The target was an RNase H type-1 domain-containing protein from Lapidilactobacillus.

Target sequence: MIWLTTDAAVDAKKRLAGIGFIIHNTNRSIDHRVARQISYQDNHHAEFMAVLAAVEMLVTNYPAVAQETVILQTDSQIVQDSLEKRYAKHYQVETDQILRLTDQLSLFLIQLISDRTNHAAHQLARQAIYG

Starting minibinder sequence: MTPAERARRERDEMFRRLMAEAAKYPEDPELAREIERVRRRAEGGMSTRRFQSLIIGAFNSSSERELAAERAQ

A model of the two together, with the target as the first chain:
């Protein structure tokens, strides 16, 4: 089993956006924590970009992962809805980019979690924009 | 093929993948039993959202059991 926990942070006044994600398996032979600044657009765009970056790293660096169950943990309802429906009114490009990668996985599941339980990924995203 | 027949076929294929995944964790026989319980419940009708939630719950419980076993060692 592979767990992807993702979040984003934005500062609209400073026009800063950051993503944070954690990729691990149960025995921790895979254990990545990433904080990355991205181009600012809006908070939903940043949430999609956090998922895209996490899945892209997983598929690129661990090609054997296609045989594992991958569980995305996100606090973004719009991300969950868009990927399940394969449709996003304003984020179709980002949705399609993610689906192009997740369609290569044997099993990809999406869990909506509370922002309170997503603290670690959120701290990474804030670190990316505030240091 | 009707929309209902397509939906059933897609669920059956998803379940085959889920059981194959569970077979990779023979140290946790409860995972396969939980997935089988979800399959039987889904035969009576179930939304995709609820199906995924129950399946994710099974994998989460499996992960918690593994971590608990590691701490006991």
């Amino acid at each position: 089993m592979i767990w992807l926990t993702t979040d984003a942070a934005v500062d609209a006044k400073k026009r800063l956006a950051g993503i944070g994600f954690i990729i691990h398996n149960t025995n921790r032979s895979i254990d990545h924590r990433v904080a990355r600044q991205i181009s600012y657009q809006d908070n939903h765009h940043a949430e999609f970009m956090a998922v895209l970056a996490a899945v892209e790293m997983l598929v690129t660096n661990y090609p054997a992962v296609a045989q594992e169950t991958v569980i995305l943990q996100t606090d973004s309802q719009i991300v969950q809805d868009s990927l399940e429906k394969r449709y996003a009114k304003h984020y179709q490009v980002e949705t399609d980019q993610i689906l192009r990668l997740t369609d290569q996985l044997s099993l990809f599941l999406i869990q909506l979690i509370s922002d309170r339980t997503n603290h670690a990924a959120h701290q990474l995203a804030r670190q990316a924009i505030y240091g | 093929m009707t929309p209902a027949e397509r939906a059933r076929r897609e669920r059956d294929e998803m379940f085959r993948r889920l059981m194959a995944e569970a077979a990779k964790y023979p140290e946790d026989p409860e995972l396969a039993r939980e997935i089988e319980r979800v399959r039987r419940r889904a035969e009576g009708g179930m939304s995709t959202r609820r199906f995924q939630s129950l399946i994710i719950g099974a994998f989460n419980s499996s992960s918690e059991r593994e971590l608990a076993a590691e701490r006991a060692q």

All structures and binding effects described here were predicted by computation, and none was measured in a laboratory.

Here's my read on round 1, I56N+S63V: probably a loss in predicted affinity. In the starting design, Ile56 on the binder's third helix lay against target Ile71, Leu109 and Gln111, while binder Ser63 only grazed target Met1. The variant could not be placed reliably on the target. I suspect a polar asparagine suited that largely hydrophobic strand surface poorly, but the two edits were not separated. The start remained the running best.

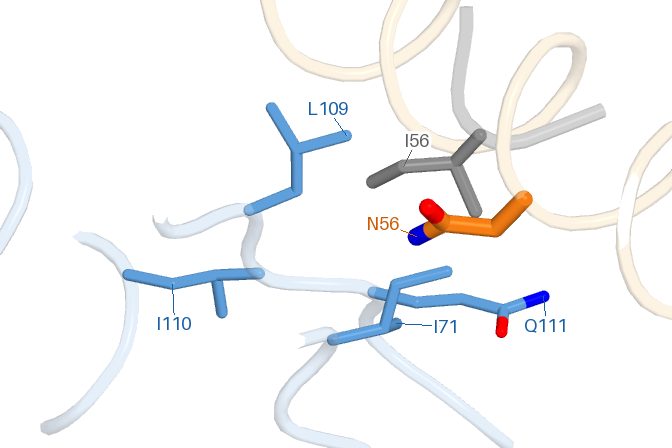
I56N beside target Ile71, Leu109 and Gln111, with the old side chain gray, the new one orange and target residues blue. Each close-up shows one of several predicted models, with close polar atoms joined by dashes; some don't hold up in repeat predictions, and the text doesn't count them.

Adding E21L in round 2 made no real difference to predicted binding. Glu21, on the binder's first helix, had hydrogen-bonded to the backbone and side chain of target Thr69, but sat close to the negative charge of target Glu68. Leucine gave up both the charge and the bonds, resting against target Glu68, Ser106 and Leu107. Relief from repulsion may have roughly offset the lost bonds, and the edit was not kept.

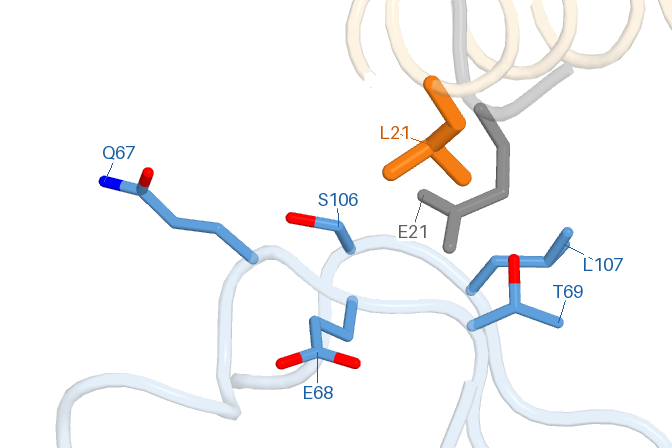
E21L among target Glu68, Thr69, Ser106 and Leu107.

Under S63I, in round 3, modelled binding was essentially unaffected. Isoleucine reached from the third helix to target Thr26, a firmer contact than serine's brush with Met1. Elsewhere, binder Gln52 gained a hydrogen bond to the target backbone, while binder Glu21 and Lys24 lost theirs. It looked like an even trade, and Ser63 stayed.

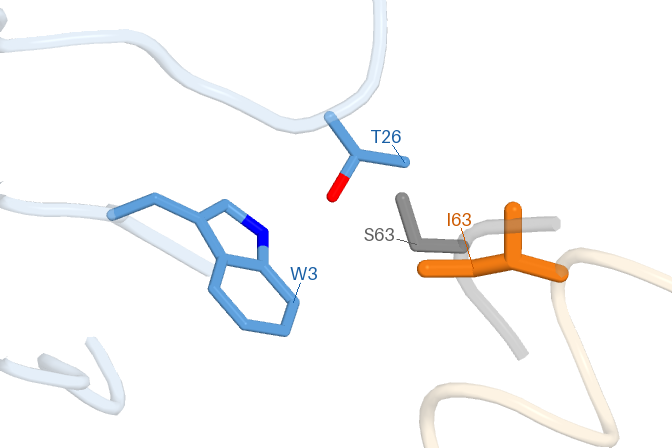
S63I near target Trp3 and Thr26.

Round 4, S63L: no appreciable change in predicted binding. Leucine only skimmed target Thr26, and hydrogen bonds elsewhere were again reshuffled. With neither larger hydrophobic side chain helping, position 63 seemed to have little to gain from burial. The running best was still the start.

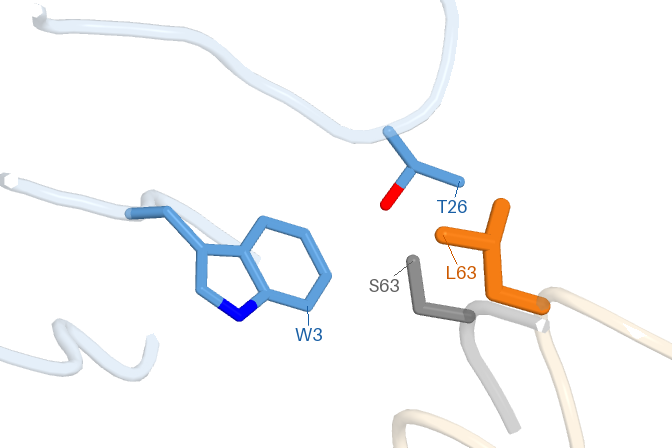
S63L alongside target Trp3 and Thr26.

My read on F59Y, in round 5, was probably no real difference in computed affinity. Phe59, on the binder's third helix, had touched target Met1 and Thr69, and tyrosine kept only Met1. Binder Gln52 picked up target Leu109, while binder Glu21 lost some contacts. The extra hydroxyl found no hydrogen-bond partner on the target, and phenylalanine was retained.

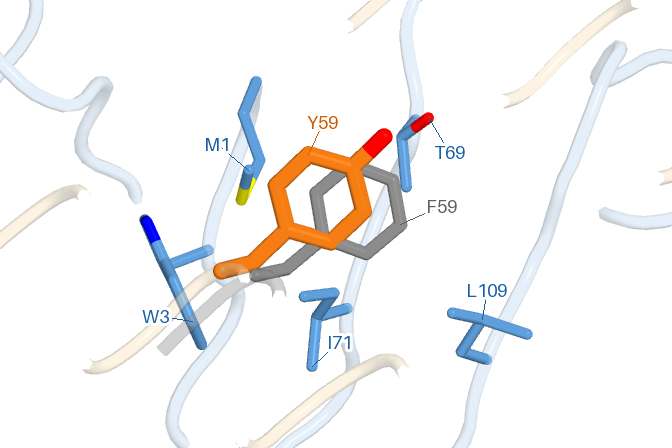
F59Y with target Met1, Trp3, Thr69, Ile71 and Leu109.

Putting M14F into the first helix in round 6 left expected binding about where it was. Methionine and phenylalanine both leaned on target Leu107, so the ring apparently did the same hydrophobic job without reaching anything new. The binder kept Met14.

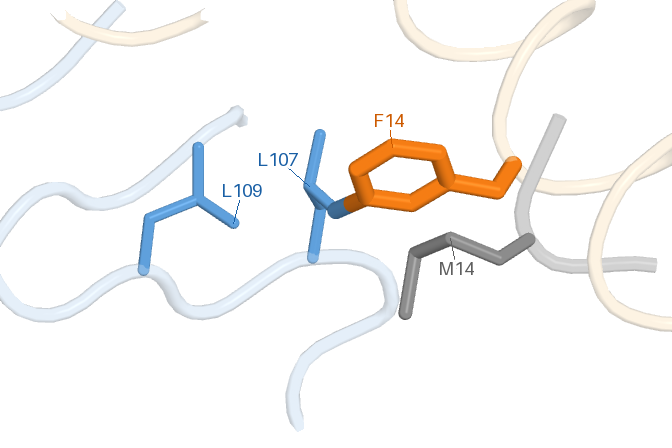
M14F next to target Leu107 and Leu109.

Under Y25L+R49N, in round 7, predicted binding was worse. Tyr25, in a binder loop, had hydrogen-bonded to the backbone of target Met1. Arg49, on the binder's third helix, had lain along Gln80 of a target helix and formed salt bridges with its Asp81 and Glu84. No dependable pose emerged for the variant, but leucine lacks tyrosine's hydroxyl, and asparagine lacks arginine's reach and charge. Either loss could have mattered, and both edits were dropped.

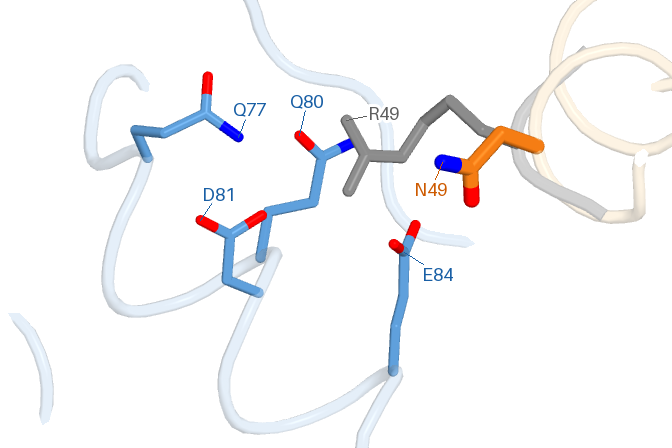
R49N, laid onto the earlier design's pose, facing target Gln80, Asp81 and Glu84.

Round 8, E21Q: a far better binder by prediction. Glutamine preserved the hydrogen bonds to target Thr69 and the contact with Glu68, while adding a bond to the backbone of target Gln67 and a contact with Leu107. Binder Phe59 also reached Leu107, though binder Asn60 slipped from target Trp3.

Glutamine has nearly the shape of glutamate, but it is neutral and can donate hydrogen bonds as well as accept them. The likely explanation was that it removed the repulsion from target Glu68 while keeping the polar bonds that leucine had sacrificed. This variant became the running best.

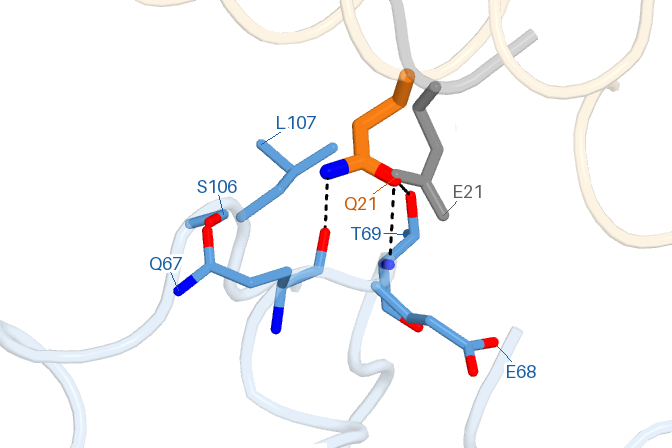
E21Q among target Gln67, Glu68, Thr69 and Leu107.

My read on R17Y, in round 9, was probably a large loss in predicted affinity. In the running best, Arg17 on the first helix made only glancing contact with target Leu105 and Ser106. Tyrosine hydrogen-bonded to the Ser106 backbone and settled against Ser106 and Leu107. That looked like a fuller interface, so the contacts did not explain the loss. Arginine stayed.

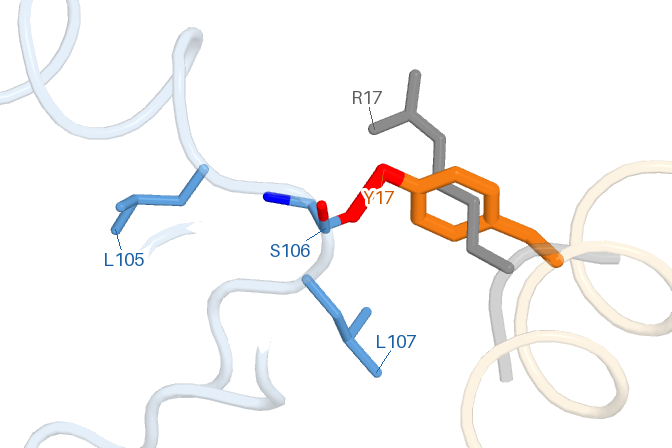
R17Y beside target Leu105, Ser106 and Leu107.

Adding K24R+L67R in round 10 weakened modelled binding. Lys24, on the binder's first helix, had donated a hydrogen bond to the backbone of target Gln67, whereas arginine merely brushed Gln67 and Glu68. On the third helix, binder Leu67 had rested on target Thr26, which its replacement hardly reached. Both target loops were thus less closely engaged, and either could account for the result. Neither edit was carried forward.

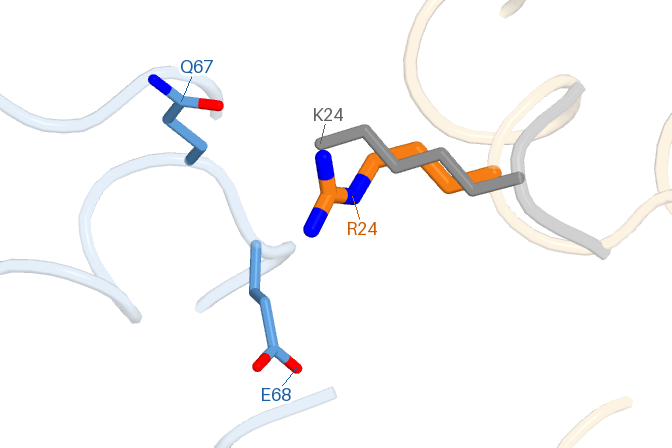
K24R near target Gln67 and Glu68.

Under E66L, in round 11, computed binding was better. Glu66, on the binder's third helix, had sat against target Thr26, and leucine only skimmed Thr26 and Met1. The new bonds lay elsewhere, from binder Tyr25 to target Glu68 and from binder Glu70 to target Asn27, while binder Leu67 left Thr26. The benefit may therefore have been indirect, perhaps a small resettling of the helix end. E66L joined E21Q in the running best.

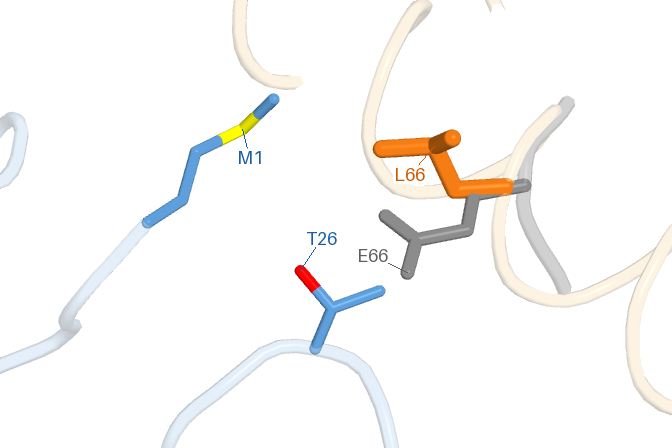
E66L with target Met1 and Thr26.

Round 12, Q21H: a worse binder, as modelled. Histidine still hydrogen-bonded to target Thr69 and added a bond to Ser106, but lost the one to the Gln67 backbone. I inferred that the rigid ring fitted between these target loops less well than a flexible amide did. The binder kept Gln21.

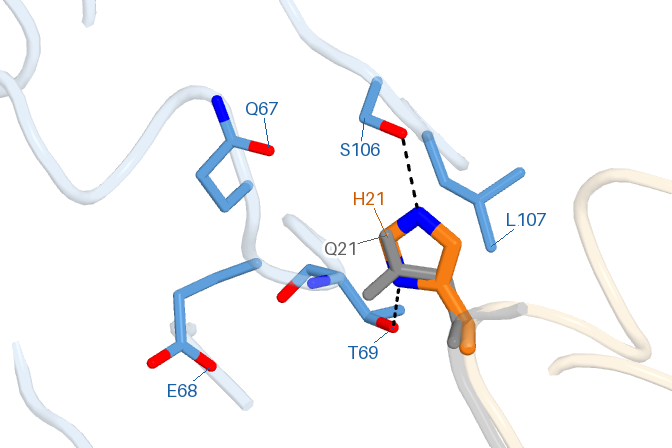
Q21H among target Gln67, Glu68, Thr69, Ser106 and Leu107.

For L18A+N60Q, in round 13, my read was probably a large gain in predicted affinity. Binder Asn60, on the third helix, had only grazed target Trp3, Ile71 and Gln111, and glutamine, longer by a methylene, hydrogen-bonded to Gln111. On the first helix, trimming Leu18 to alanine gave up most of its contact with target Leu107. However, binder Arg17 now lay against Leu107 and bonded to the target's Ser106 backbone, and binder Met14 reached target Leu109. Binder Tyr25 lost its bond to target Glu68.

The smaller residue may have let its neighbours settle in while the longer amide bridged a gap, but neither edit was tried alone. Both entered the running best.

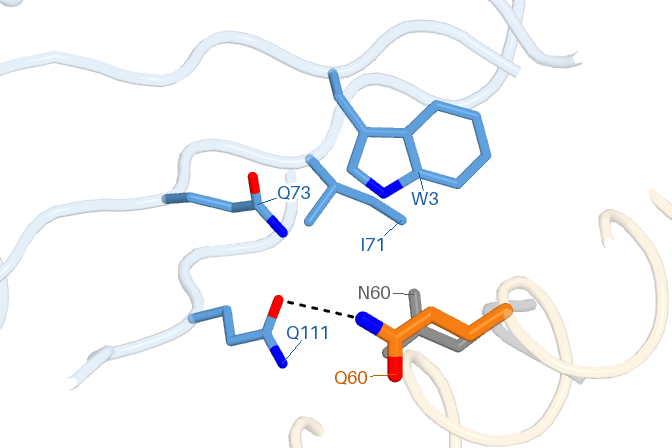
N60Q facing target Trp3, Ile71, Gln73 and Gln111.

Adding R49S+L67A in round 14 made expected binding weaker. Serine held no lasting contact with the target, forfeiting arginine's salt bridges to Asp81 and Glu84 and its packing along Gln80. Binder Leu67 had by now been resting on target Asn27, whereas alanine only brushed Thr26, and binder Glu70 lost its bond to Asn27. Losing the charge pairing was a plausible cause, though inseparable from the change at position 67. The pair was set aside.

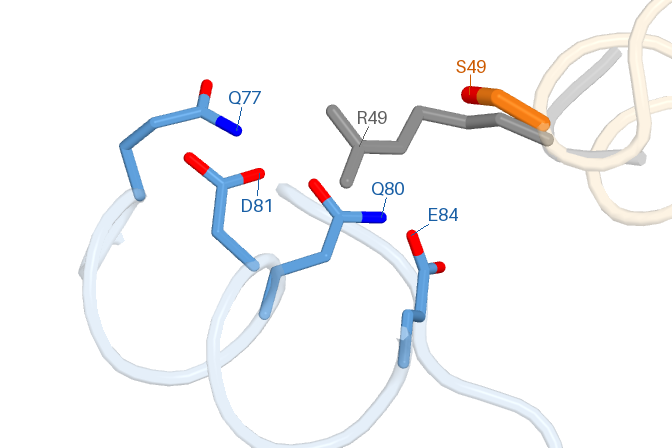
R49S opposite target Gln77, Gln80, Asp81 and Glu84.

Under Y25R+Q52M, in round 15, binding was predicted to be worse. Binder Tyr25 had lain against target Met1 and bonded to its backbone, while arginine scarcely reached Met1 or Thr26. Gln52, on the binder's third helix, had hydrogen-bonded to target Glu84 and the Ile110 backbone. Methionine kept the packing against target Leu109 and Ile110 but made neither bond. Binder Leu67 regained target Thr26, apparently too little to offset the losses, and the running best stood.

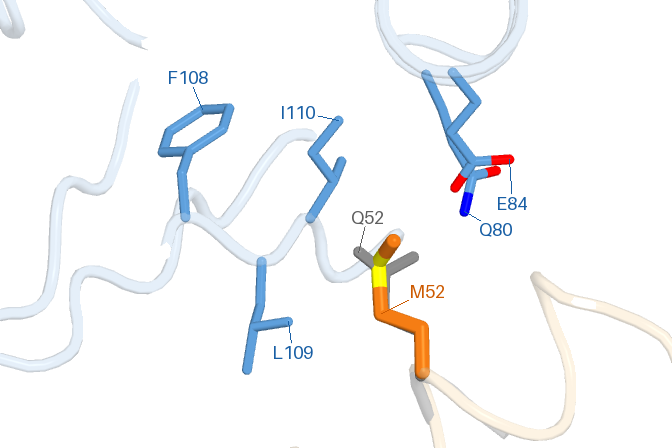
Q52M beside target Glu84, Leu109 and Ile110.

Round 16, Q21L+L67G: a worse binder in the prediction. Leucine at 21 touched target Gln67, Glu68, Thr69, Ser106 and Leu107, but could not replace glutamine's hydrogen bonds. Glycine at 67 lost the contact with target Asn27 and may also have loosened the helix. The result agreed with the earlier preference for an amide at 21, although glycine could have contributed. Neither edit was kept.

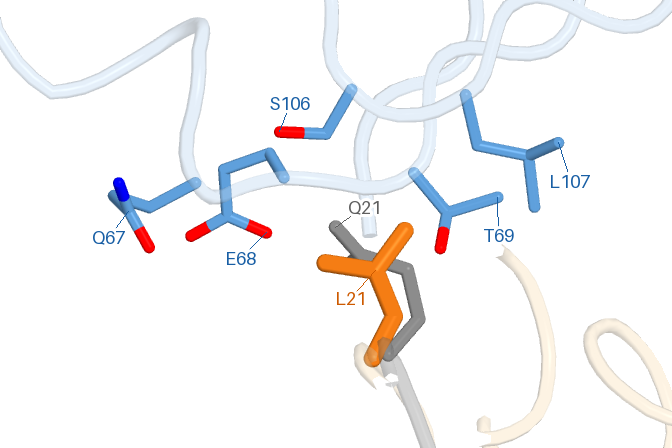
Q21L among target Gln67, Glu68, Thr69, Ser106 and Leu107.

My read on L66I, in round 17, was probably no real difference in predicted affinity. Both isomers only skimmed target Met1, and the bond from binder Glu70 to target Asn27 disappeared without evident cost. Branching seemed to matter little at this peripheral position, and Leu66 stayed.

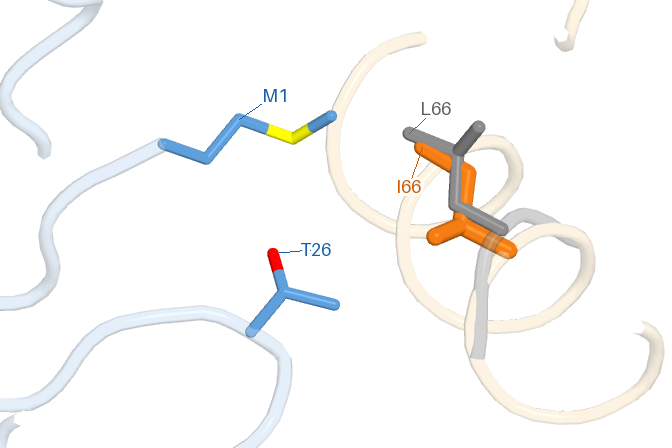
L66I near target Met1 and Thr26.

The best design overall came from round 13 and carried L18A+E21Q+N60Q+E66L. It had a confidently modelled interface and was predicted to bind far better than the start.

Final sequence: MTPAERARRERDEMFRRAMAQAAKYPEDPELAREIERVRRRAEGGMSTRRFQSLIIGAFQSSSERLLAAERAQ

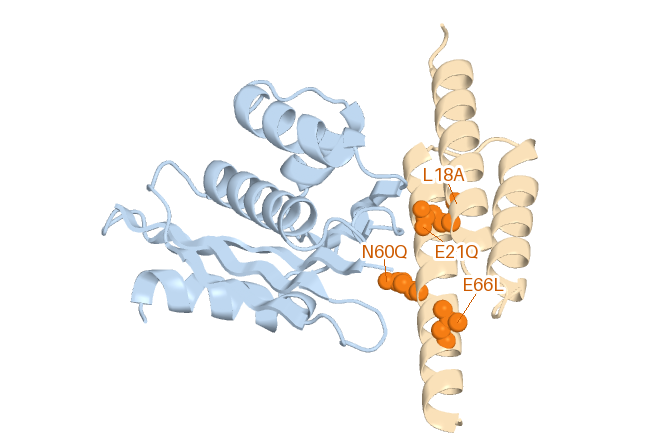
The whole final complex, with the target pale blue, the binder pale orange and the side chains changed by L18A+E21Q+N60Q+E66L as orange spheres.

Taken together, the predictions favored a hydrophobic centre bordered by well-placed polar side chains. Binder Met14, Ile56 and Phe59 covered the target's strand surface around Ile71, Leu107 and Leu109, with no advantage from phenylalanine at 14 or tyrosine at 59. The clearest preference was for glutamine at binder position 21, a neutral amide that bonded to the target's Gln67 to Thr69 loop without repelling Glu68. A small residue at 18 together with glutamine at 60 was also favored, as was leucine or isoleucine over glutamate at 66.

Around that centre, the predictions favored keeping binder Arg17 and, on the evidence of paired edits only, Arg49 opposite target Asp81 and Glu84, the hydrogen-bonding binder residues Lys24, Tyr25 and Gln52, and leucine at 67. They argued against an acid, leucine or histidine at 21, tyrosine at 17 and, less certainly, a small polar residue at 56. Hydrophobic bulk at 63 brought no predicted gain, and neither did any variant that traded a hydrogen-bonding side chain at the interface for packing alone.